Target, the UPF0102 protein Sden_0272 from Shewanella denitrificans: MTTGQEAEQLARTYLEKQGLEYVAHNVRYPFGELDLVMRHQDFWVFVEVKFRTNTQFGGALQAIRPKQIQRIRKAANHYLQLNKINAPCRFDVLAIDGLQINWLQGCF

Starting nanobody: QVQLVESGGGLVQAGGSLRLSCAASGSIASAFRVGWYRQAPGKQRELVAAIFSSGSIIYADSVKGRFTLSRDNAKNTVYLQMNSLKPEDTAVYYCNVIDLEVYWGQGTQVTVSS

A model of the two together, with the target as the first chain:
């Protein structure tokens, strides 16, 4: 298991304890990918997992480039269409570093 | 909840060695990451060395080849062997665990005199 896979497993377990329901992970398309697909109440939640060894909090957020956001949104739309999902969705980030685990809900 | 207790700090001359220990009150064998940070006066806390649940170990560039991280899962303890110590290694050293919660110890002082 790679360090990235370990971070995603931690993120999944963390979010399950917050009341989210796990659906899928590592959904990959040629045009984008989804780290975690979760459910919370009526929402489909697409979670991007960021892990940094550095202690700076803002570094994880600064790593999310507009092109990556576009790829995530495209992958999420495709996922929703393939699974015939007609429900609201949101995009979360789970940022992990040595100081804290920071869950940013609906941040893009 | 996990409590972390560091020990093994002290005063040592440059070129000397110290071994830091971090004893956890509960199991840390499956923790995402266990390791050591340090903070010198007037500086930000920085990562020194860490071991992941996979067994992978990372070191800060400034300590590679001089410091060795090890873990004894049966004792819930992590060790930092610090060799060839330099005055620049003077800092408070903190044990850190990242799991579902992030835990810190109270820190242990390491002072390296020239």
């Amino acid at each position: 298991m790679t360090t990235g896979q370990e971070a995603e497993q931690l993120a999944r377990t963390y979010l399950e304890k917050q009341g989210l329901e796990y659906v899928a992970h590592n959904v990959r398309y040629p045009f984008g990918e989804l780290d975690l697909v979760m459910r919370h109440q009526d929402f489909w939640v697409f979670v991007e997992v960021k892990f940094r060894t550095n202690t700076q909090f803002g570094g994880a957020l600064q790593a999310i480039r507009p092109k990556q956001i576009q790829r995530i949104r495209k992958a999420a739309n495709h996922y929703l269409q393939l699974n015939k999902i007609n429900a609201p969705c949101r995009f979360d980030v789970l940022a992990i570093d040595g100081l804290q685990i920071n869950w940013l809900q609906g941040c893009f | 909840q996990v409590q972390l207790v560091e020990s093994g700090g002290g005063l040592v001359q440059a070129g000397g060695s110290l071994r830091l220990s971090c004893a956890a009150s509960g199991s840390i064998a499956s923790a995402f990451r266990v390791g050591w940070y340090r903070q010198a006066p007037g500086k930000q806390r920085e990562l020194v060395a860490a071991i992941f649940s996979s067994g992978s170990i990372i070191y800060a560039d400034s300590v590679k080849g001089r410091f060795t991280l090890s873990r004894d899962n049966a004792k819930n303890t992590v060790y930092l062997q610090m060799n060839s110590l330099k005055p620049e290694d003077t800092a408070v050293y903190y044990c850190n665990v990242i799991d579902l919660e992030v835990y810190w110890g109270q820190g242990t002082q390491v002072t390296v005199s020239s």

The site spans a target helix (Thr3 to Lys17), strand residues Phe51, Ile96, Asp97, Gln100 and Ile101, and loop residues including Thr53, Gly98 and Leu99. Both chains are numbered sequentially, without an antibody scheme. Every structure and outcome here is computed, not measured.

## Ile58, Asp99 and Val102

Binder Ile58 in CDR2 rests on target Thr53; in CDR3, Asp99 grazes target Leu10 and Ile101, and Val102 covers target Leu99 and Gln100. What does I58L/D99Y/V102S do?

It scores far below the start, with no reliable binding pose. Serine may offer target Leu99 too little nonpolar surface.

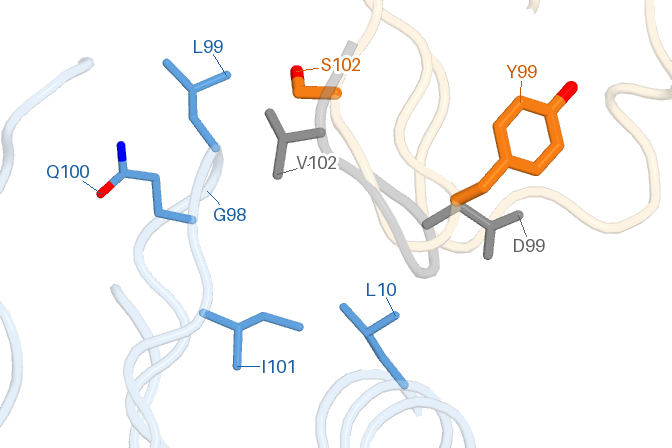
V102S and D99Y beside target Leu10, Leu99, Gln100 and Ile101, with old side chains gray, new ones orange and target residues blue. Each close-up shows one of several predicted models, with close polar atoms joined by dashes; some don't hold up in repeat predictions, and the text doesn't count them.

## Ser53 and Val102

In CDR2, binder Ser53 hydrogen-bonds to target Glu6. How does S53N/V102E, which also replaces the valine on target Leu99, fare?

The predicted loss is large, and the pose is uncertain. Glutamate may be unwelcome near target Asp97 and Leu99.

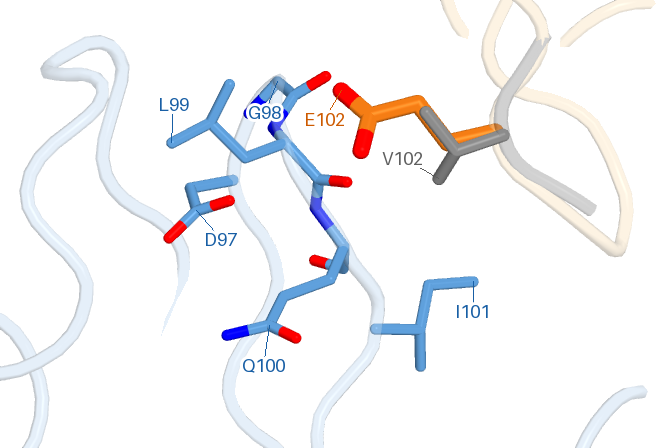
V102E, overlaid on the earlier pose, near target Asp97, Leu99 and Gln100.

## Arg33 and Ile58

Binder Arg33 in CDR1 skims target Phe51, Thr53 and Gly98, while Ile58 leans on target Thr53. What follows from R33M/I58E?

This candidate is expected to be a much stronger binder and becomes the working design. Both new side chains touch the target only lightly, but framework Tyr37 and Gln44 gain hydrogen bonds to the target's Thr53 backbone and Gln56, respectively. Removing arginine's charge may let this face settle better.

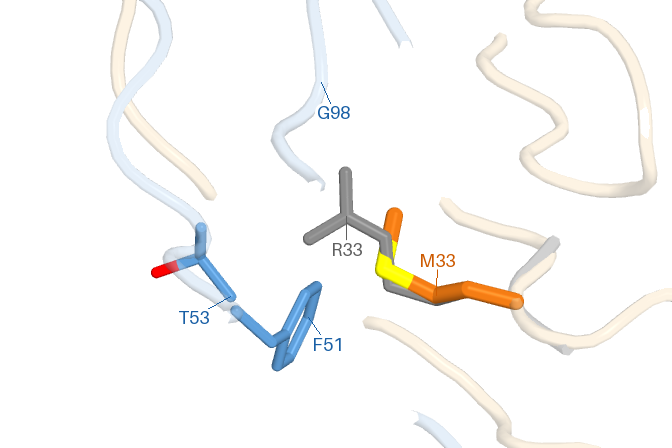
R33M near target Phe51, Thr53 and Gly98.

## Phe52, Ser53 and Ile98

Binder Phe52 lies against target Thr3 and Phe51, Ser53 bonds to target Glu6, and Ile98 sits on target Gly98. Where does F52L/S53K/I98V lead?

To a predicted gain, and all three mutations are kept. Binder Leu52 additionally reaches target Thr53, Lys53 forms a salt bridge with target Glu6, and Val98 stays on target Gly98. Binder Met33 now meets that glycine too, and Tyr37 meets target Leu99, although the Gln44 bond goes. Smaller side chains may allow a closer fit.

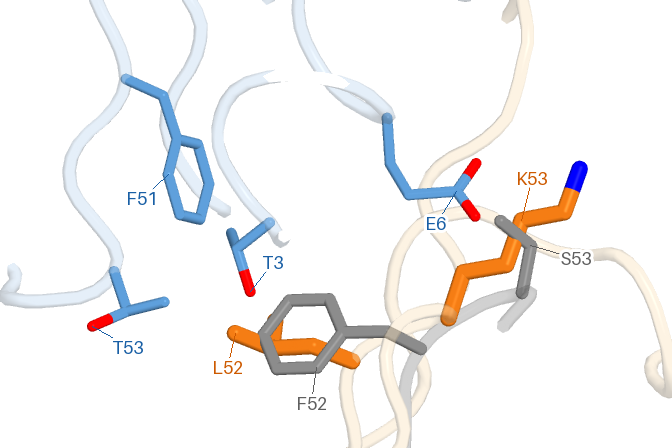
F52L and S53K with target Thr3, Glu6, Phe51 and Thr53.

## Ala29 and Ala31

Neither of these CDR1 alanines makes lasting contact with the target. What about A29S/A31F?

It scores above the working design and replaces it. The new residues make no lasting contact either, so the interface offers no explanation.

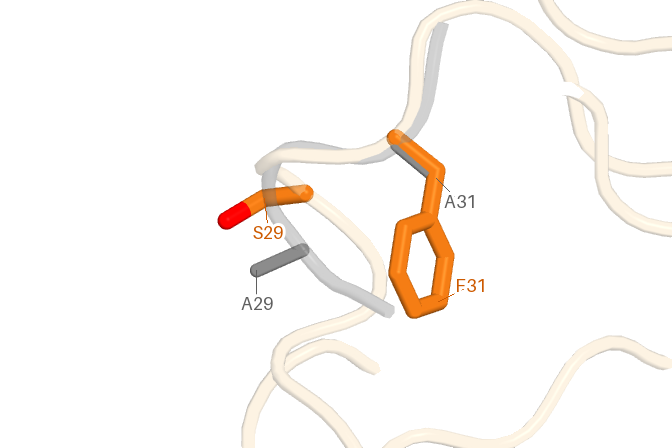
A29S and A31F, with no target residue near enough to draw.

## Glu101 and Val102

Binder Glu101 brushes target Ile101, and Val102 covers target Leu99 and Gln100. How does E101Y/V102S compare?

It is expected to hurt badly, and no dependable pose emerges. Ser102 recurs from the first candidate, casting suspicion on the loss of valine.

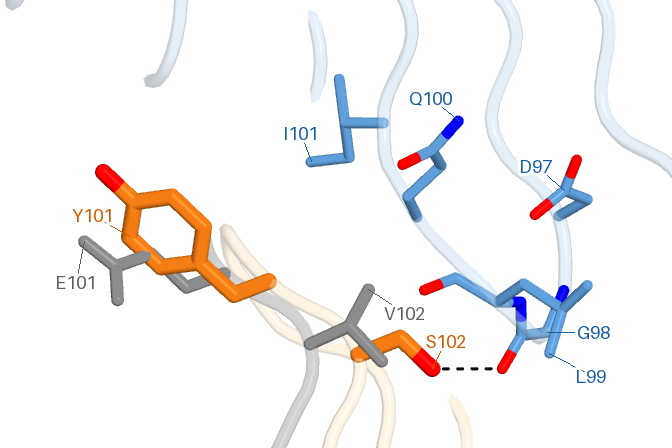
V102S and E101Y near target Leu99, Gln100 and Ile101.

## Lys53 and Val98

Binder Lys53 lies along target Glu6, and Val98 sits on target Gly98. What happens when K53S/V98I restores the originals?

A large predicted loss results. Serine regains its hydrogen bond, but isoleucine shifts to target Ile96, and binder Phe32, Met33 and Tyr37 lose contact with target Ile96, Gly98 and Leu99, respectively. The extra carbon may nudge the surfaces apart.

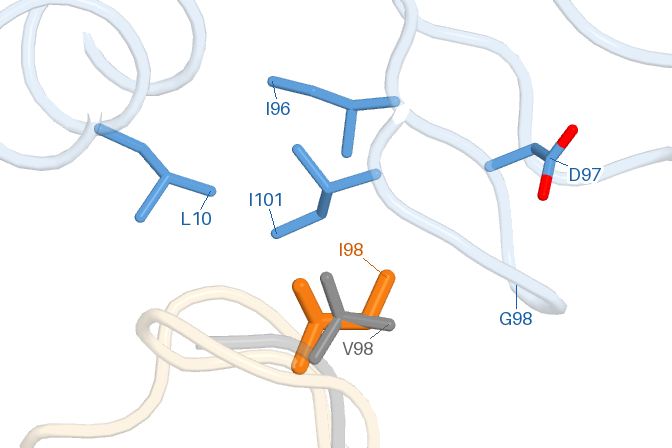
V98I among target Leu10, Ile96, Gly98 and Ile101.

## Met33 and Val34

Binder Met33 now nestles against target Phe51, Thr53 and Gly98; Val34 has no regular target partner. What does M33Q/V34M bring?

It scores about level, so the working design stays. Gln33 only skims the same residues and Met34 finds no partner, suggesting that snug packing at 33 is dispensable.

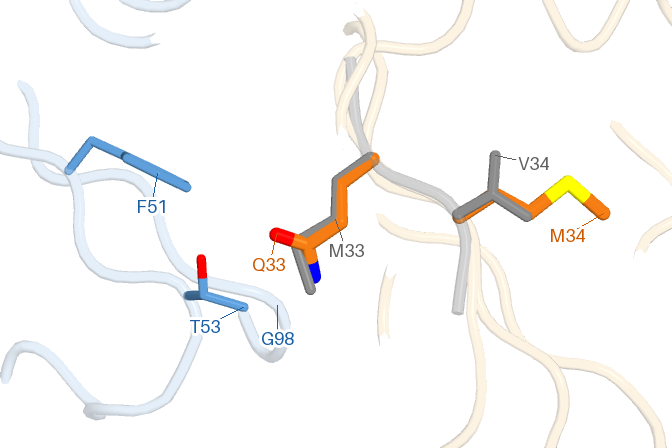
M33Q and V34M near target Phe51, Thr53 and Gly98.

## Met33 and Glu58

Binder Met33 and Glu58 both touch target Thr53, the glutamate now through a hydrogen bond. What is the effect of M33R/E58I?

This reversal is expected to be a weaker binder. Arginine bonds to the target's Thr53 backbone, but isoleucine cannot replace glutamate's bond, and framework Leu47 loses touch with that threonine. Either mutation could be responsible.

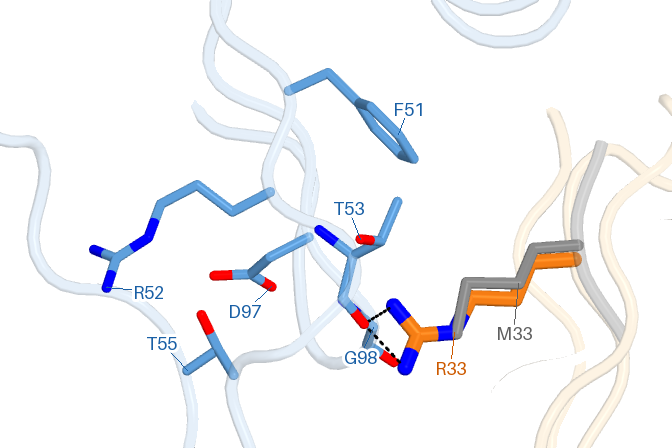
M33R with target Phe51, Arg52, Thr53 and Gly98.

## Val98 and Asp99

Binder Val98 contacts target Gly98, while Asp99 barely reaches target Leu10 and Ile101. How does the more hydrophobic V98L/D99I do?

It scores far below the working design, without a trustworthy pose. Leucine may crowd the target backbone, or aspartate may help shape CDR3.

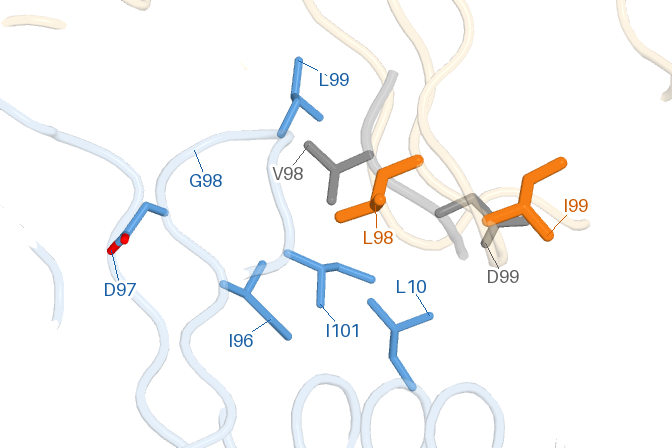
V98L and D99I near target Leu10, Ile96, Gly98 and Ile101.

## Phe32, Leu52 and Asp99

Binder Phe32 in CDR1 fits among target Glu6, Ala7, Leu10, Phe51 and Ile96. Leu52 meets target Thr3, Phe51 and Thr53, and Asp99 grazes target Leu10. What comes of F32Y/L52P/D99N?

The predicted loss is steep, and the placement is unreliable. Tyrosine may bury a hydroxyl in a largely nonpolar pocket, and proline could distort CDR2.

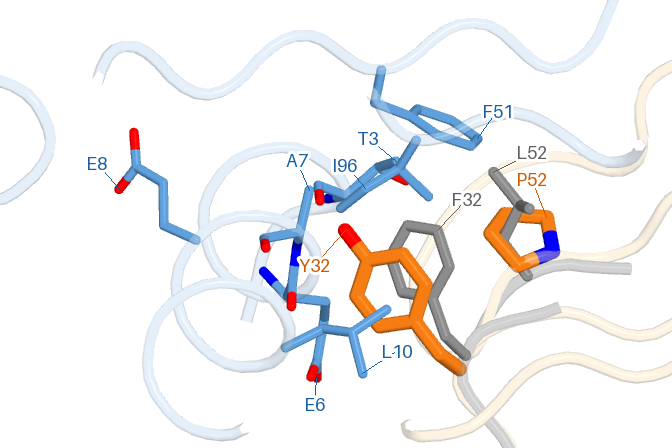
F32Y and L52P, overlaid on the earlier pose, near target Thr3, Leu10, Phe51 and Ile96.

## Phe32, Val98 and Leu100

Binder Leu100 in CDR3 lies across target Leu10, Thr13, Tyr14 and Lys17, while Phe32 fills its pocket and Val98 meets target Gly98. What does F32H/V98I/L100D yield?

A much weaker binder is expected, with no convincing pose. Histidine and aspartate probably suit these greasy patches poorly.

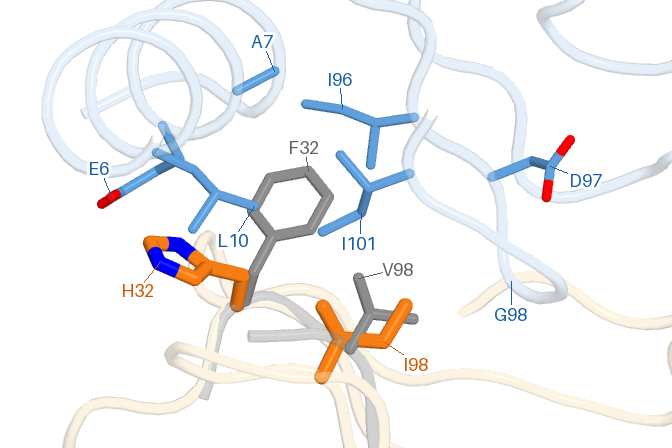
F32H and V98I, overlaid on the earlier pose, near target Ala7, Leu10, Ile96 and Gly98.

## Met33, Leu52 and Val98

Binder Met33 and Leu52 share target Phe51 and Thr53, and Val98 touches target Gly98. How does M33R/L52F/V98I rank?

It scores well below the working design, by a wide margin. Arginine makes only glancing contact, phenylalanine misses target Thr53, and binder Phe32 again loses target Ile96. These bulkier residues plausibly loosen the fit.

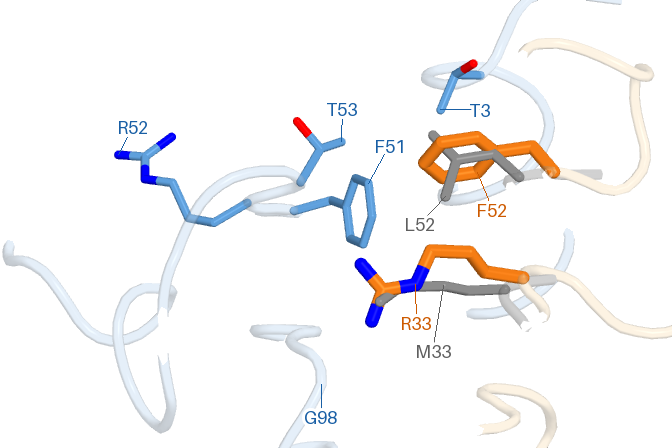
L52F and M33R beside target Thr3, Phe51, Thr53 and Gly98.

## Phe32 and Val102

Binder Phe32 spans target Leu10 and Phe51, and Val102 covers target Leu99. What happens with F32L/V102L, which keeps both positions nonpolar?

It is expected to hurt greatly, leaving the pose in doubt. Shape seems to matter as well as hydrophobicity in at least one of these spots.

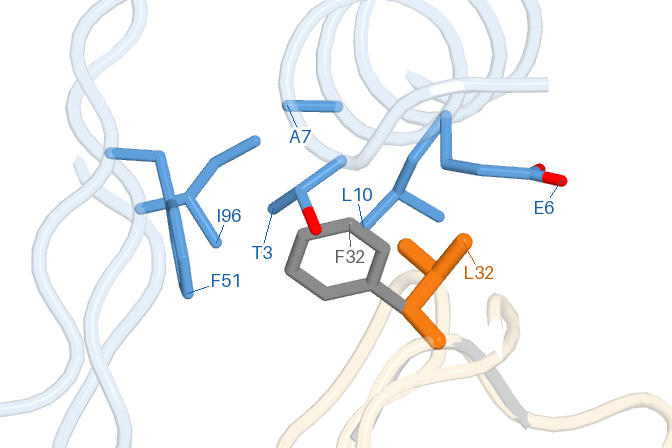
F32L, overlaid on the earlier pose, among target Ala7, Leu10, Phe51 and Ile96.

## Ser54, Ser56 and Leu100

In CDR2, binder Ser54 hydrogen-bonds to target Thr3 and Ser56 brushes it; Leu100 lies along the target helix. Where does S54G/S56N/L100F land?

Far lower, a major predicted loss. Glycine drops the hydrogen bond, asparagine still just brushes the threonine, and phenylalanine packs only against target Lys17. The ring may not fit where leucine does.

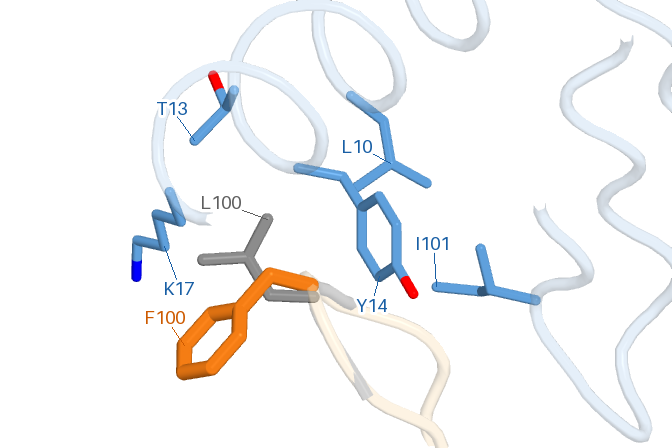
L100F against target Leu10, Thr13, Tyr14 and Lys17.

## Val98 and Val102

These binder valines flank the target's Gly98–Leu99 turn. What does V98T/V102K change?

The candidate is expected to be a far weaker binder. Lysine keeps valine's partners and bonds to the target's Asp97 backbone, but threonine leaves target Gly98, and binder Phe32, Met33 and Tyr37 lose contacts. The new bond apparently cannot offset the disturbed packing.

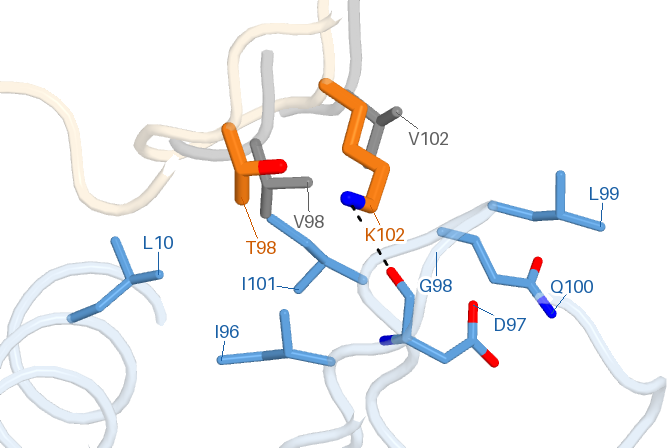
V102K and V98T near target Ile96, Asp97, Gly98 and Leu99.

## What the target wants

The best design carries A29S/A31F/R33M/F52L/S53K/I58E/I98V and scores far above the start, with a confidently predicted interface: QVQLVESGGGLVQAGGSLRLSCAASGSISSFFMVGWYRQAPGKQRELVAAILKSGSIEYADSVKGRFTLSRDNAKNTVYLQMNSLKPEDTAVYYCNVVDLEVYWGQGTQVTVSS

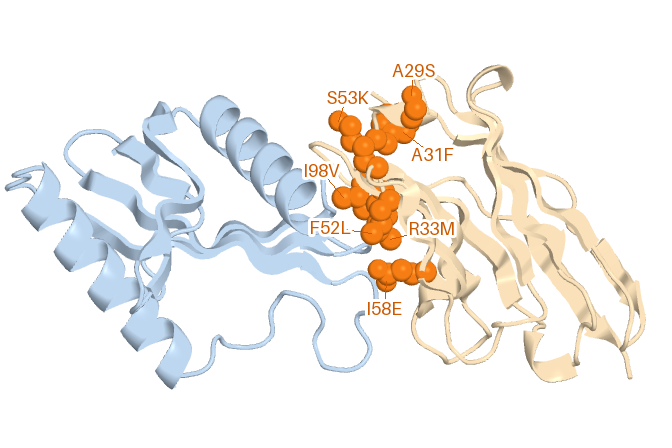
The final complex, with the target pale blue, the binder pale orange and mutated side chains as orange spheres.

The predictions favor a closely fitted nonpolar core: binder Phe32 between the target's helix and strands, Leu100 along the helix, Leu52 on target Phe51, and compact Val98 and Val102 at the Gly98–Leu99 turn, supported by framework Tyr37 and Trp104. Position 33 does best uncharged, as methionine or glutamine. Around this core, they favor polar partners: binder Lys53 by target Glu6, Ser54 bonded to target Thr3, Glu58 to target Thr53, and Asn96 to the target's Gly98 backbone.

They discourage extra bulk at binder positions 52, 98 and 100, polar residues in the core, and replacing Phe32, Asp99 or Val102. Because every candidate combines mutations, each single-position preference remains an inference.